The site on this HTH-like domain-containing protein from Turicibacter posed a mixed chemical problem: a binder had to cover tyrosine, cysteine and leucine side chains on a largely helical surface while accommodating glutamates and exposed backbone groups. The binder was a nanobody of 120 residues. All structures and effects on binding described here came from computational prediction, not from laboratory measurement.

Target sequence: MEELRLGKALRELYNQAAQAQDRVIMLYLFGVKHGKMIVEKQLSLSYILCYAQLPESYRSEIEKGIKLGQYVKAIER

Starting nanobody: EVQLVESGGGLVQPGGSLRLSCTTSTSISRARIAGWYRQAPGKQRELVASIRKDGKTDYADSMKGRFTISRDNARNTVFLEMNNLTTEDTAVYYCNAIYRGRDDYTLSYWGQGTQVTVSS

Predicted structure:
Amino acid sequence: MEELRLGKALRELYNQAAQAQDRVIMLYLFGVKHGKMIVEKQLSLSYILCYAQLPESYRSEIEKGIKLGQYVKAIER
Amino acid sequence: EVQLVESGGGLVQPGGSLRLSCTTSTSISRARIAGWYRQAPGKQRELVASIRKDGKTDYADSMKGRFTISRDNARNTVFLEMNNLTTEDTAVYYCNAIYRGRDDYTLSYWGQGTQVTVSS
């Protein structure tokens, strides 16, 4: 359930990118916004990426976002 | 290349039931996730149900309790049992299977779709 919901959220953020360079930023943003839940509940990034229909290699960028989320929060609106 | 063929769609009355089948040309047991999506006219394609390689299932909130996804690995088939259908379930239903490819690619395959129409 949670990996499915997070995969949908990841796809939505990814699709919001207007240009290719913004796609990496959206992966970081996903990790910042959701990283605490992913770590606490031991959720699978591999399944999250599958639900998002994104490459497994994007795991590393999401992990960077998760680490960054320990220091920053996403700006609302 | 993996081919997916849906069947079991058709016309049904409200309150009725249908069973959709999706047969794959290769081993469905190797798919990381298999699932059913639907797209009604004028709407975006939405997830209906999915089943993981490890057997865990997920459903969209609006389908809970009415729809059941299952998999028969020996027959390379994914099923969607749909019960208590309403006119809002009218859509083209698509089978999807997601495999892990070479070089870390995620390989997503879709069927051509089967029409489900719920009408009195």

Numbering is sequential along each chain rather than by an antibody scheme, and residues belong to the binder unless marked as the target's. Each trial edited the incumbent, the best design up to that point.

Trial 1 changed Asp58 to Lys and Thr106 to Asp. Asp58, in CDR2, had touched target Leu4 and hydrogen-bonded to the target's Tyr51 and Met1 backbone, while Thr106, in CDR3, had bonded to the backbone of target Leu54. Weaker binding was computed for the pair. No reliable pose emerged, so the effects of the two charge changes remained unresolved.

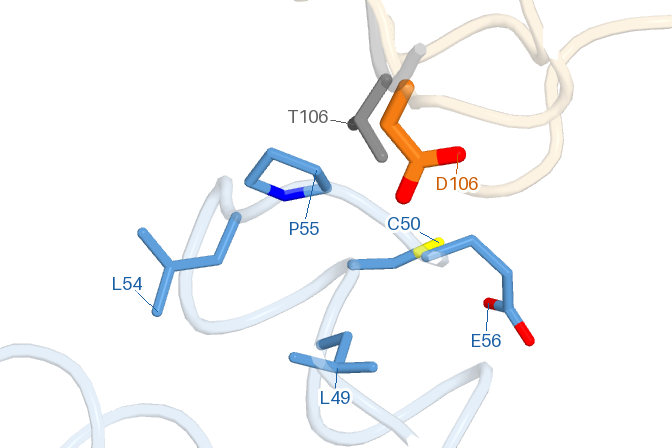
Thr106 to Asp, overlaid on the earlier pose, with the old side chain gray, the new one orange and target Leu49, Cys50, Leu54, Pro55 and Glu56 blue. Only one of the repeated predictions is pictured each time, with dashes for its possible hydrogen bonds; the text goes by what most predictions agree on, which may be fewer bonds.

Trial 2 changed Arg32 to Asn and Arg100 to Ser. Arg32, in CDR1, had hydrogen-bonded to target Ser46 and touched target Cys50; Arg100, in CDR3, had formed a salt bridge with target Glu56. Under this variant, the predicted interaction was essentially unaffected, and the incumbent stayed. Asn32 still met target Cys50, Ser100 made no lasting contact, and Asp104 and Thr106 lost hydrogen bonds to the target backbone. Neither arginine appeared indispensable.

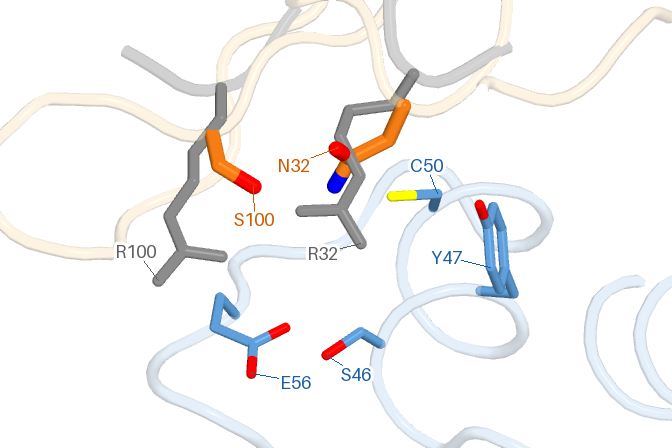
Arg32 to Asn and Arg100 to Ser, with target Ser46, Tyr47, Cys50 and Glu56.

Trial 3 combined Ile33 to Tyr with Thr106 to Lys. Ile33, in CDR1, had rested against target Tyr47, Cys50 and Tyr51, and Thr106 had bonded to the backbone of target Leu54. Following these edits, the nanobody was predicted to bind less tightly. It could not be placed with confidence. Tyrosine may have crowded the patch, although the lysine could equally have been responsible.

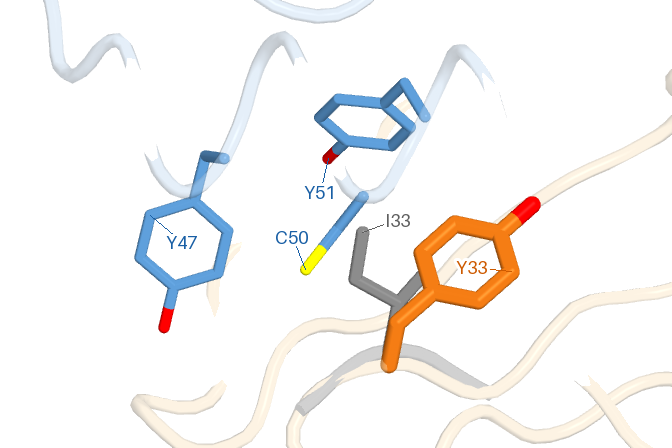
Ile33 to Tyr, overlaid on the earlier pose, with target Tyr47, Cys50 and Tyr51.

Trial 4 changed Arg32 to Trp and Tyr105 to Trp. Arg32 had contacted target Ser46 and Cys50, whereas Tyr105, in CDR3, had no consistent target partner. Introducing both tryptophans improved computed binding, and the variant became the incumbent. Trp32 lay across target Ser46, Tyr47 and Cys50, while Trp105 remained unengaged. Arg52, Lys56 and Arg100 gained contacts, and Asp58 lost its hydrogen bond to target Tyr51. The broad indole at position 32 plausibly covered the helix better, but that edit was not isolated.

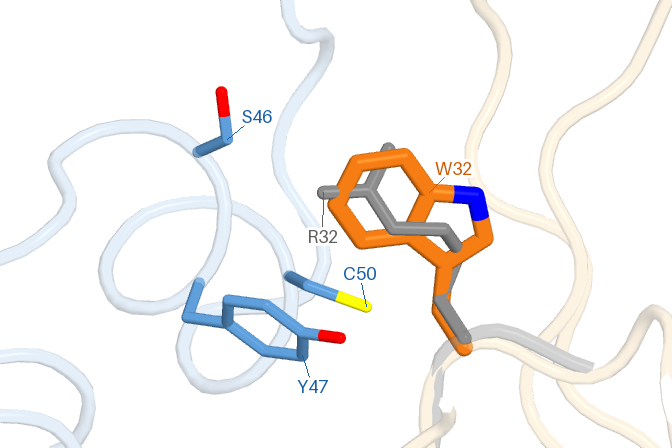
Arg32 to Trp, with target Ser46, Tyr47 and Cys50.

Trial 5 changed Lys53 to Trp and Asp54 to Ile, at CDR2 positions that had only grazed target Tyr47. The variant probably bound worse, according to the prediction. Its placement was uncertain, and such light contacts did not explain the loss. Two hydrophobic replacements may have disturbed the loop.

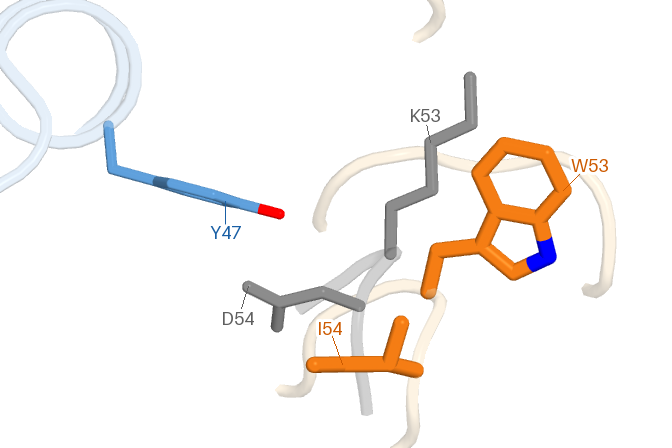
Lys53 to Trp and Asp54 to Ile, with target Tyr47.

Trial 6 paired Asp58 to Phe with Asp104 to Ala. Asp58 had touched target Met1 and Leu4; Asp104, in CDR3, had touched target Glu56 and hydrogen-bonded to the backbone of target Ser57. The model suggested that these edits hindered recognition of the target. It gave no dependable pose. Added bulk at position 58 or lost polar bonding at 104 could have contributed.

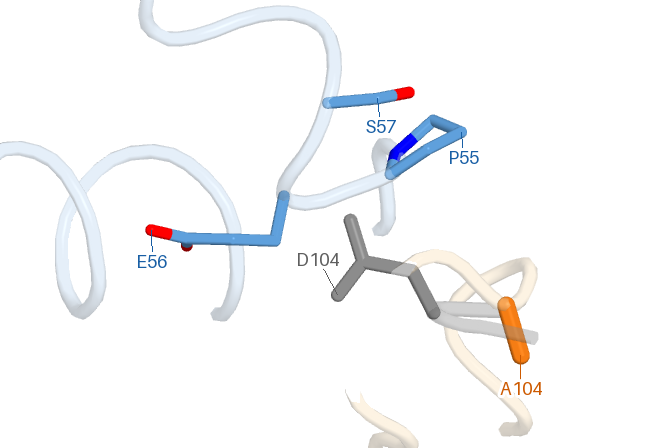
Asp104 to Ala, with target Pro55, Glu56 and Ser57.

Trial 7 made Thr106 to Lys alone. The threonine had contacted target Gln53 and bonded to the backbone of target Leu54. Computed binding was weaker, and no clear pose remained. A flexible, charged side chain apparently suited this position poorly, which may also have contributed in trial 3.

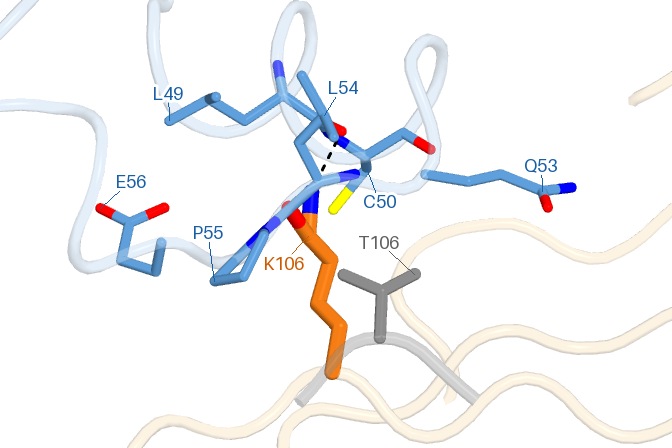
Thr106 to Lys, with target Leu49, Cys50, Gln53, Leu54 and Glu56.

Trial 8 changed Trp32 to Tyr and Ile33 to Val. Together, the old residues had covered target Ser46, Tyr47, Cys50 and Tyr51. Under this variant, interaction was predicted to be disfavoured. The new contacts could not be assigned, but shrinking both neighbours at once may have left too little surface against the helix.

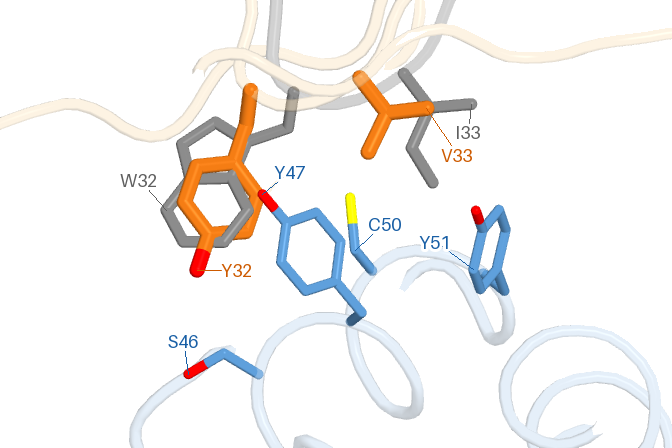
Trp32 to Tyr and Ile33 to Val, with target Ser46, Tyr47, Cys50 and Tyr51.

Trial 9 combined Ile33 to Val with Arg100 to Trp. Ile33 had touched target Tyr47, Cys50 and Tyr51, while Arg100 had reached the target's Ser46 backbone and Cys50 and paired with its Glu56. Following the edits, the nanobody was expected to bind less tightly. No trustworthy pose resulted. Because serine had been tolerated at position 100, tryptophan's bulk was a likelier cause than the lost charge, though the valine could not be excluded.

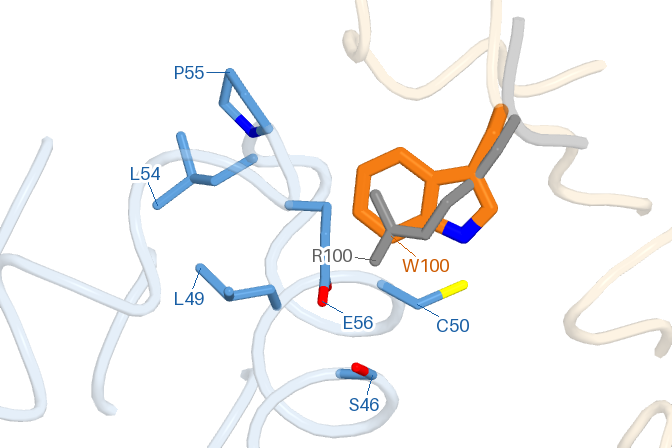
Arg100 to Trp, with target Ser46, Leu49, Cys50 and Glu56.

Trial 10 changed Arg52 to Pro in CDR2. The arginine had formed a salt bridge with target Glu3 and lain against target Met1, Tyr47 and Tyr51. Introducing proline brought a decline in predicted binding and left the pose undetermined. Proline offers neither arginine's charge nor its reach, and it may also have strained the backbone.

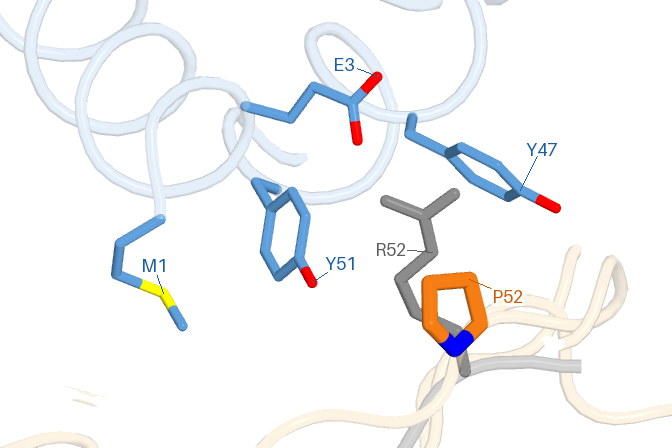
Arg52 to Pro, with target Met1, Glu3, Tyr47 and Tyr51.

Trial 11 changed Asp58 to Phe and Ile98 to Ser. Asp58 had touched target Met1 and Leu4, and Ile98, in CDR3, had touched target Cys50. As modelled, the variant probably bound worse, and it had no convincing placement. Serine may have removed useful nonpolar contact, but its effect could not be separated from that of phenylalanine.

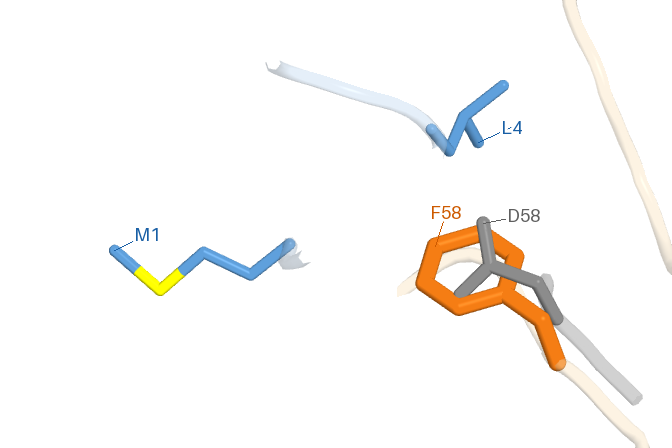
Asp58 to Phe, with target Met1 and Leu4.

Trial 12 paired Arg52 to Ile with Asp58 to Tyr. Arg52 had contacted target Met1, Glu3, Tyr47 and Tyr51, and Asp58 target Met1 and Leu4. The model indicated poorer recognition of the target, without a reliable pose. Loss of the salt bridge to target Glu3 would fit both this result and trial 10, although the tyrosine may also have interfered.

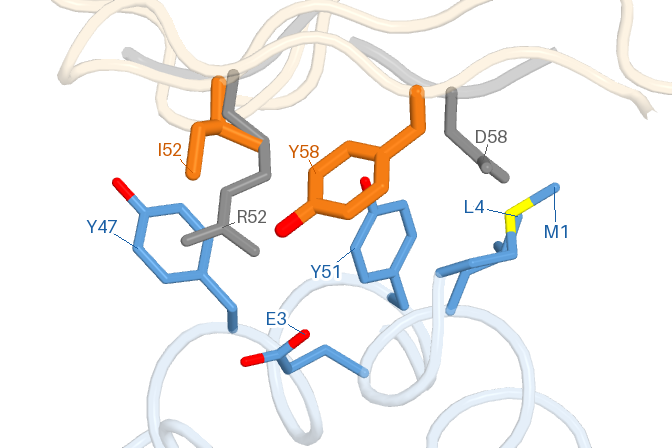
Arg52 to Ile and Asp58 to Tyr, with target Met1, Glu3, Leu4, Tyr47 and Tyr51.

Trial 13 changed Thr106 to Tyr, replacing the residue that had met the target's Gln53 and Leu54 backbone. Much tighter binding was computed, and this variant became the incumbent. Tyr106 lay against target Leu49, Cys50 and Glu56 and hydrogen-bonded to that glutamate. Trp105 now reached target Leu54, and the Asp54 backbone bonded to target Tyr47. Arg100 lost its salt bridge, and both it and Asp104 lost hydrogen bonds to the target backbone. Tyrosine probably suited this mixed surface by offering a ring to the nonpolar part and a hydroxyl to the acid.

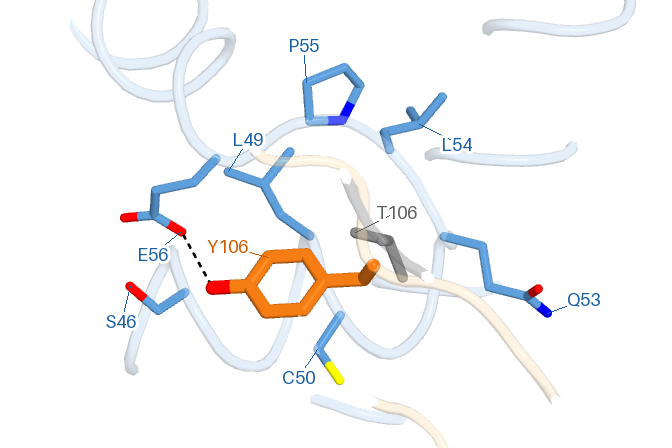
Thr106 to Tyr, with target Leu49, Cys50, Gln53, Leu54 and Glu56.

Trial 14 changed Asp58 to Gly; by then the aspartate touched only target Met1. Under this variant, predicted interaction was about the same, and the incumbent was retained. Gly58 merely brushed target Met1. Leu47 gained contact with target Met1 and Leu4, and Ser50 bonded to target Tyr51, while Trp32 and Asp54 lost contacts. These shifts may have offset one another, and the aspartate appeared dispensable.

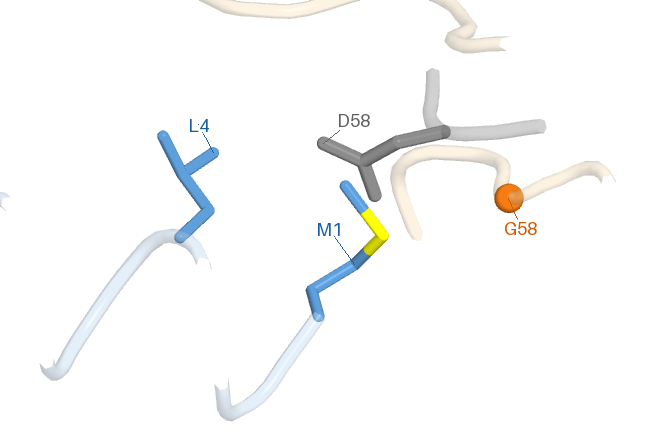
Asp58 to Gly, with target Met1 and Leu4.

Trial 15 combined Ile33 to Val with Ser108 to Ala. Ile33 had rested on target Tyr47, Cys50 and Tyr51, and Ser108, in CDR3, had skimmed target Gln53. Following these edits, the nanobody was predicted to bind more tightly, and both were carried forward. Val33 kept the same partners, while Ala108 settled against target Gln53 and bonded to it through its own backbone. Tyr106 also reached that glutamine, and Asp104 regained its bond to target Ser57. Closer seating of CDR3 was a plausible cause, though neither edit was tested alone.

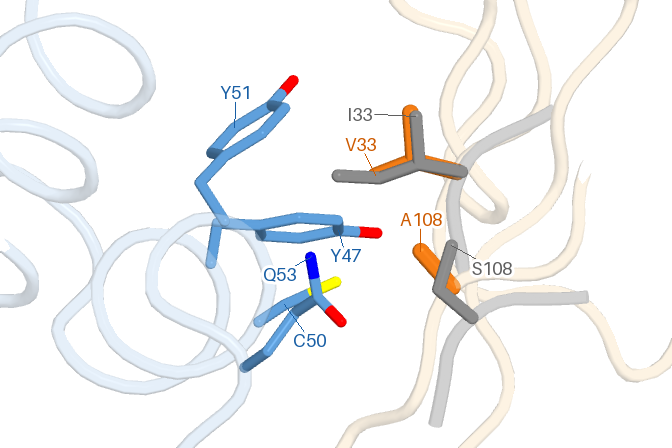
Ile33 to Val and Ser108 to Ala, with target Tyr47, Cys50, Tyr51 and Gln53.

Trial 16 changed Asp58 to Ser and Asp104 to Gly. Asp58 had touched target Met1, and Asp104 had hydrogen-bonded to the backbone of target Glu56 and Ser57. Introducing the pair lowered computed binding. Ser58 kept its contact and Arg100 recovered its salt bridge, but Gly104 retained only the backbone-to-backbone bond with target Glu56. Since position 58 had tolerated glycine, the missing Asp104 side chain was the likelier, though unproven, cause.

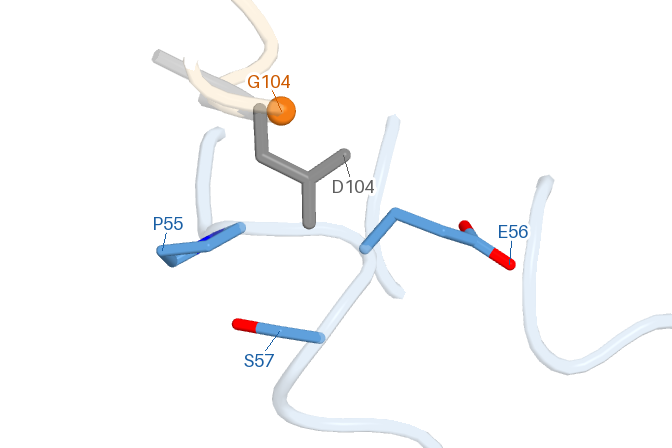
Asp104 to Gly, with target Pro55, Glu56 and Ser57.

Trial 17 changed Val33 to Asn, where valine had contacted target Tyr47, Cys50 and Tyr51. The variant probably bound far worse, by the model's estimate, and had no well-defined pose. A polar amide among these side chains would likely have shed water without finding compensating hydrogen bonds.

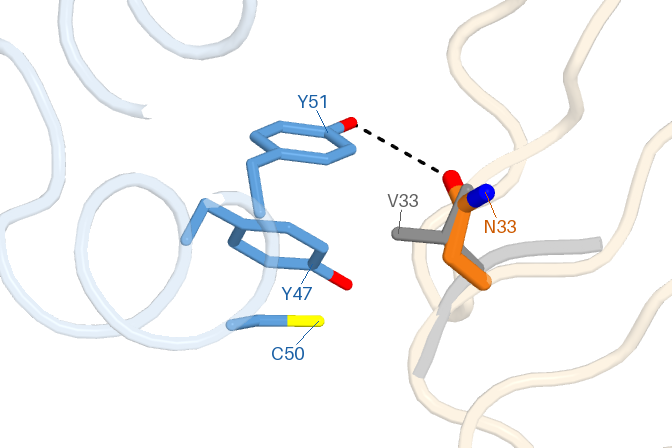
Val33 to Asn, with target Tyr47, Cys50 and Tyr51.

Trial 18 changed Thr57 to Ile in CDR2 and Leu107 to Asn in CDR3. Thr57 had made no persistent target contact, and Leu107 had only brushed target Gln53. The model suggested enhanced recognition, and the variant became the incumbent. Ile57 remained unengaged and Asn107 marginal, while framework Leu47 gained contact with target Met1. The contacts did not clearly explain the improvement.

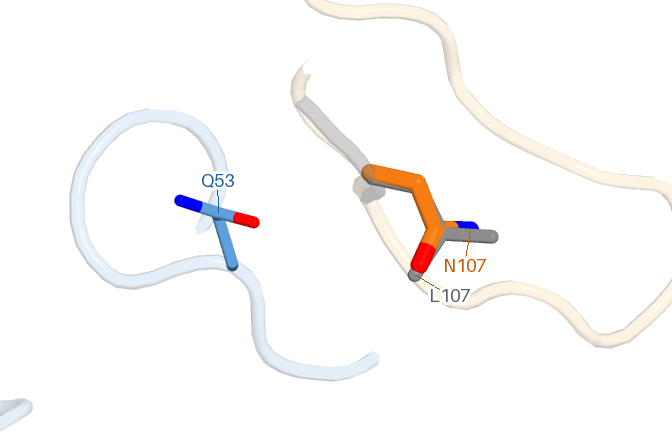
Leu107 to Asn, with target Gln53.

The design from trial 18 was the best overall, with a confidently modelled interface and far better predicted binding than the start. It carried Arg32 to Trp, Ile33 to Val, Thr57 to Ile, Tyr105 to Trp, Thr106 to Tyr, Leu107 to Asn and Ser108 to Ala.

Final nanobody: EVQLVESGGGLVQPGGSLRLSCTTSTSISRAWVAGWYRQAPGKQRELVASIRKDGKIDYADSMKGRFTISRDNARNTVFLEMNNLTTEDTAVYYCNAIYRGRDDWYNAYWGQGTQVTVSS

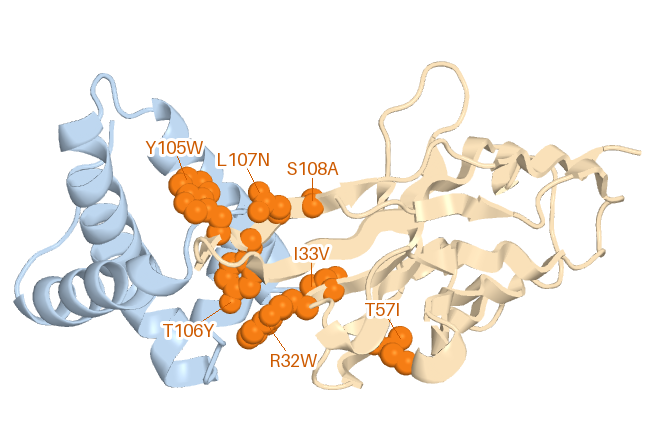
The final complex, with the target pale blue, the binder pale orange and side chains that differ from the start as orange spheres.

Overall, the predictions favoured nonpolar cover over the target helix from Ser46 to Tyr51, bordered by specific polar contacts. The clearest preference was for tyrosine at position 106, spanning target Leu49 and Cys50 and bonding to target Glu56. Position 33 called for a compact aliphatic residue, valine or isoleucine, against target Tyr47 and Tyr51, and position 52 for an arginine able to reach target Glu3. Evidence from paired edits also supported tryptophans at 32 and 105, isoleucine at 98 against target Cys50, alanine at 108 beside target Gln53, and aspartate at 104 to engage the backbone of target Glu56 and Ser57.

Single edits argued against asparagine at 33, proline at 52 and lysine at 106. Aromatic residues at 33, 58 and 100, and hydrophobic replacements at 53 and 54, appeared only in pairs with poorer predicted binding, so the case for avoiding them was more tentative.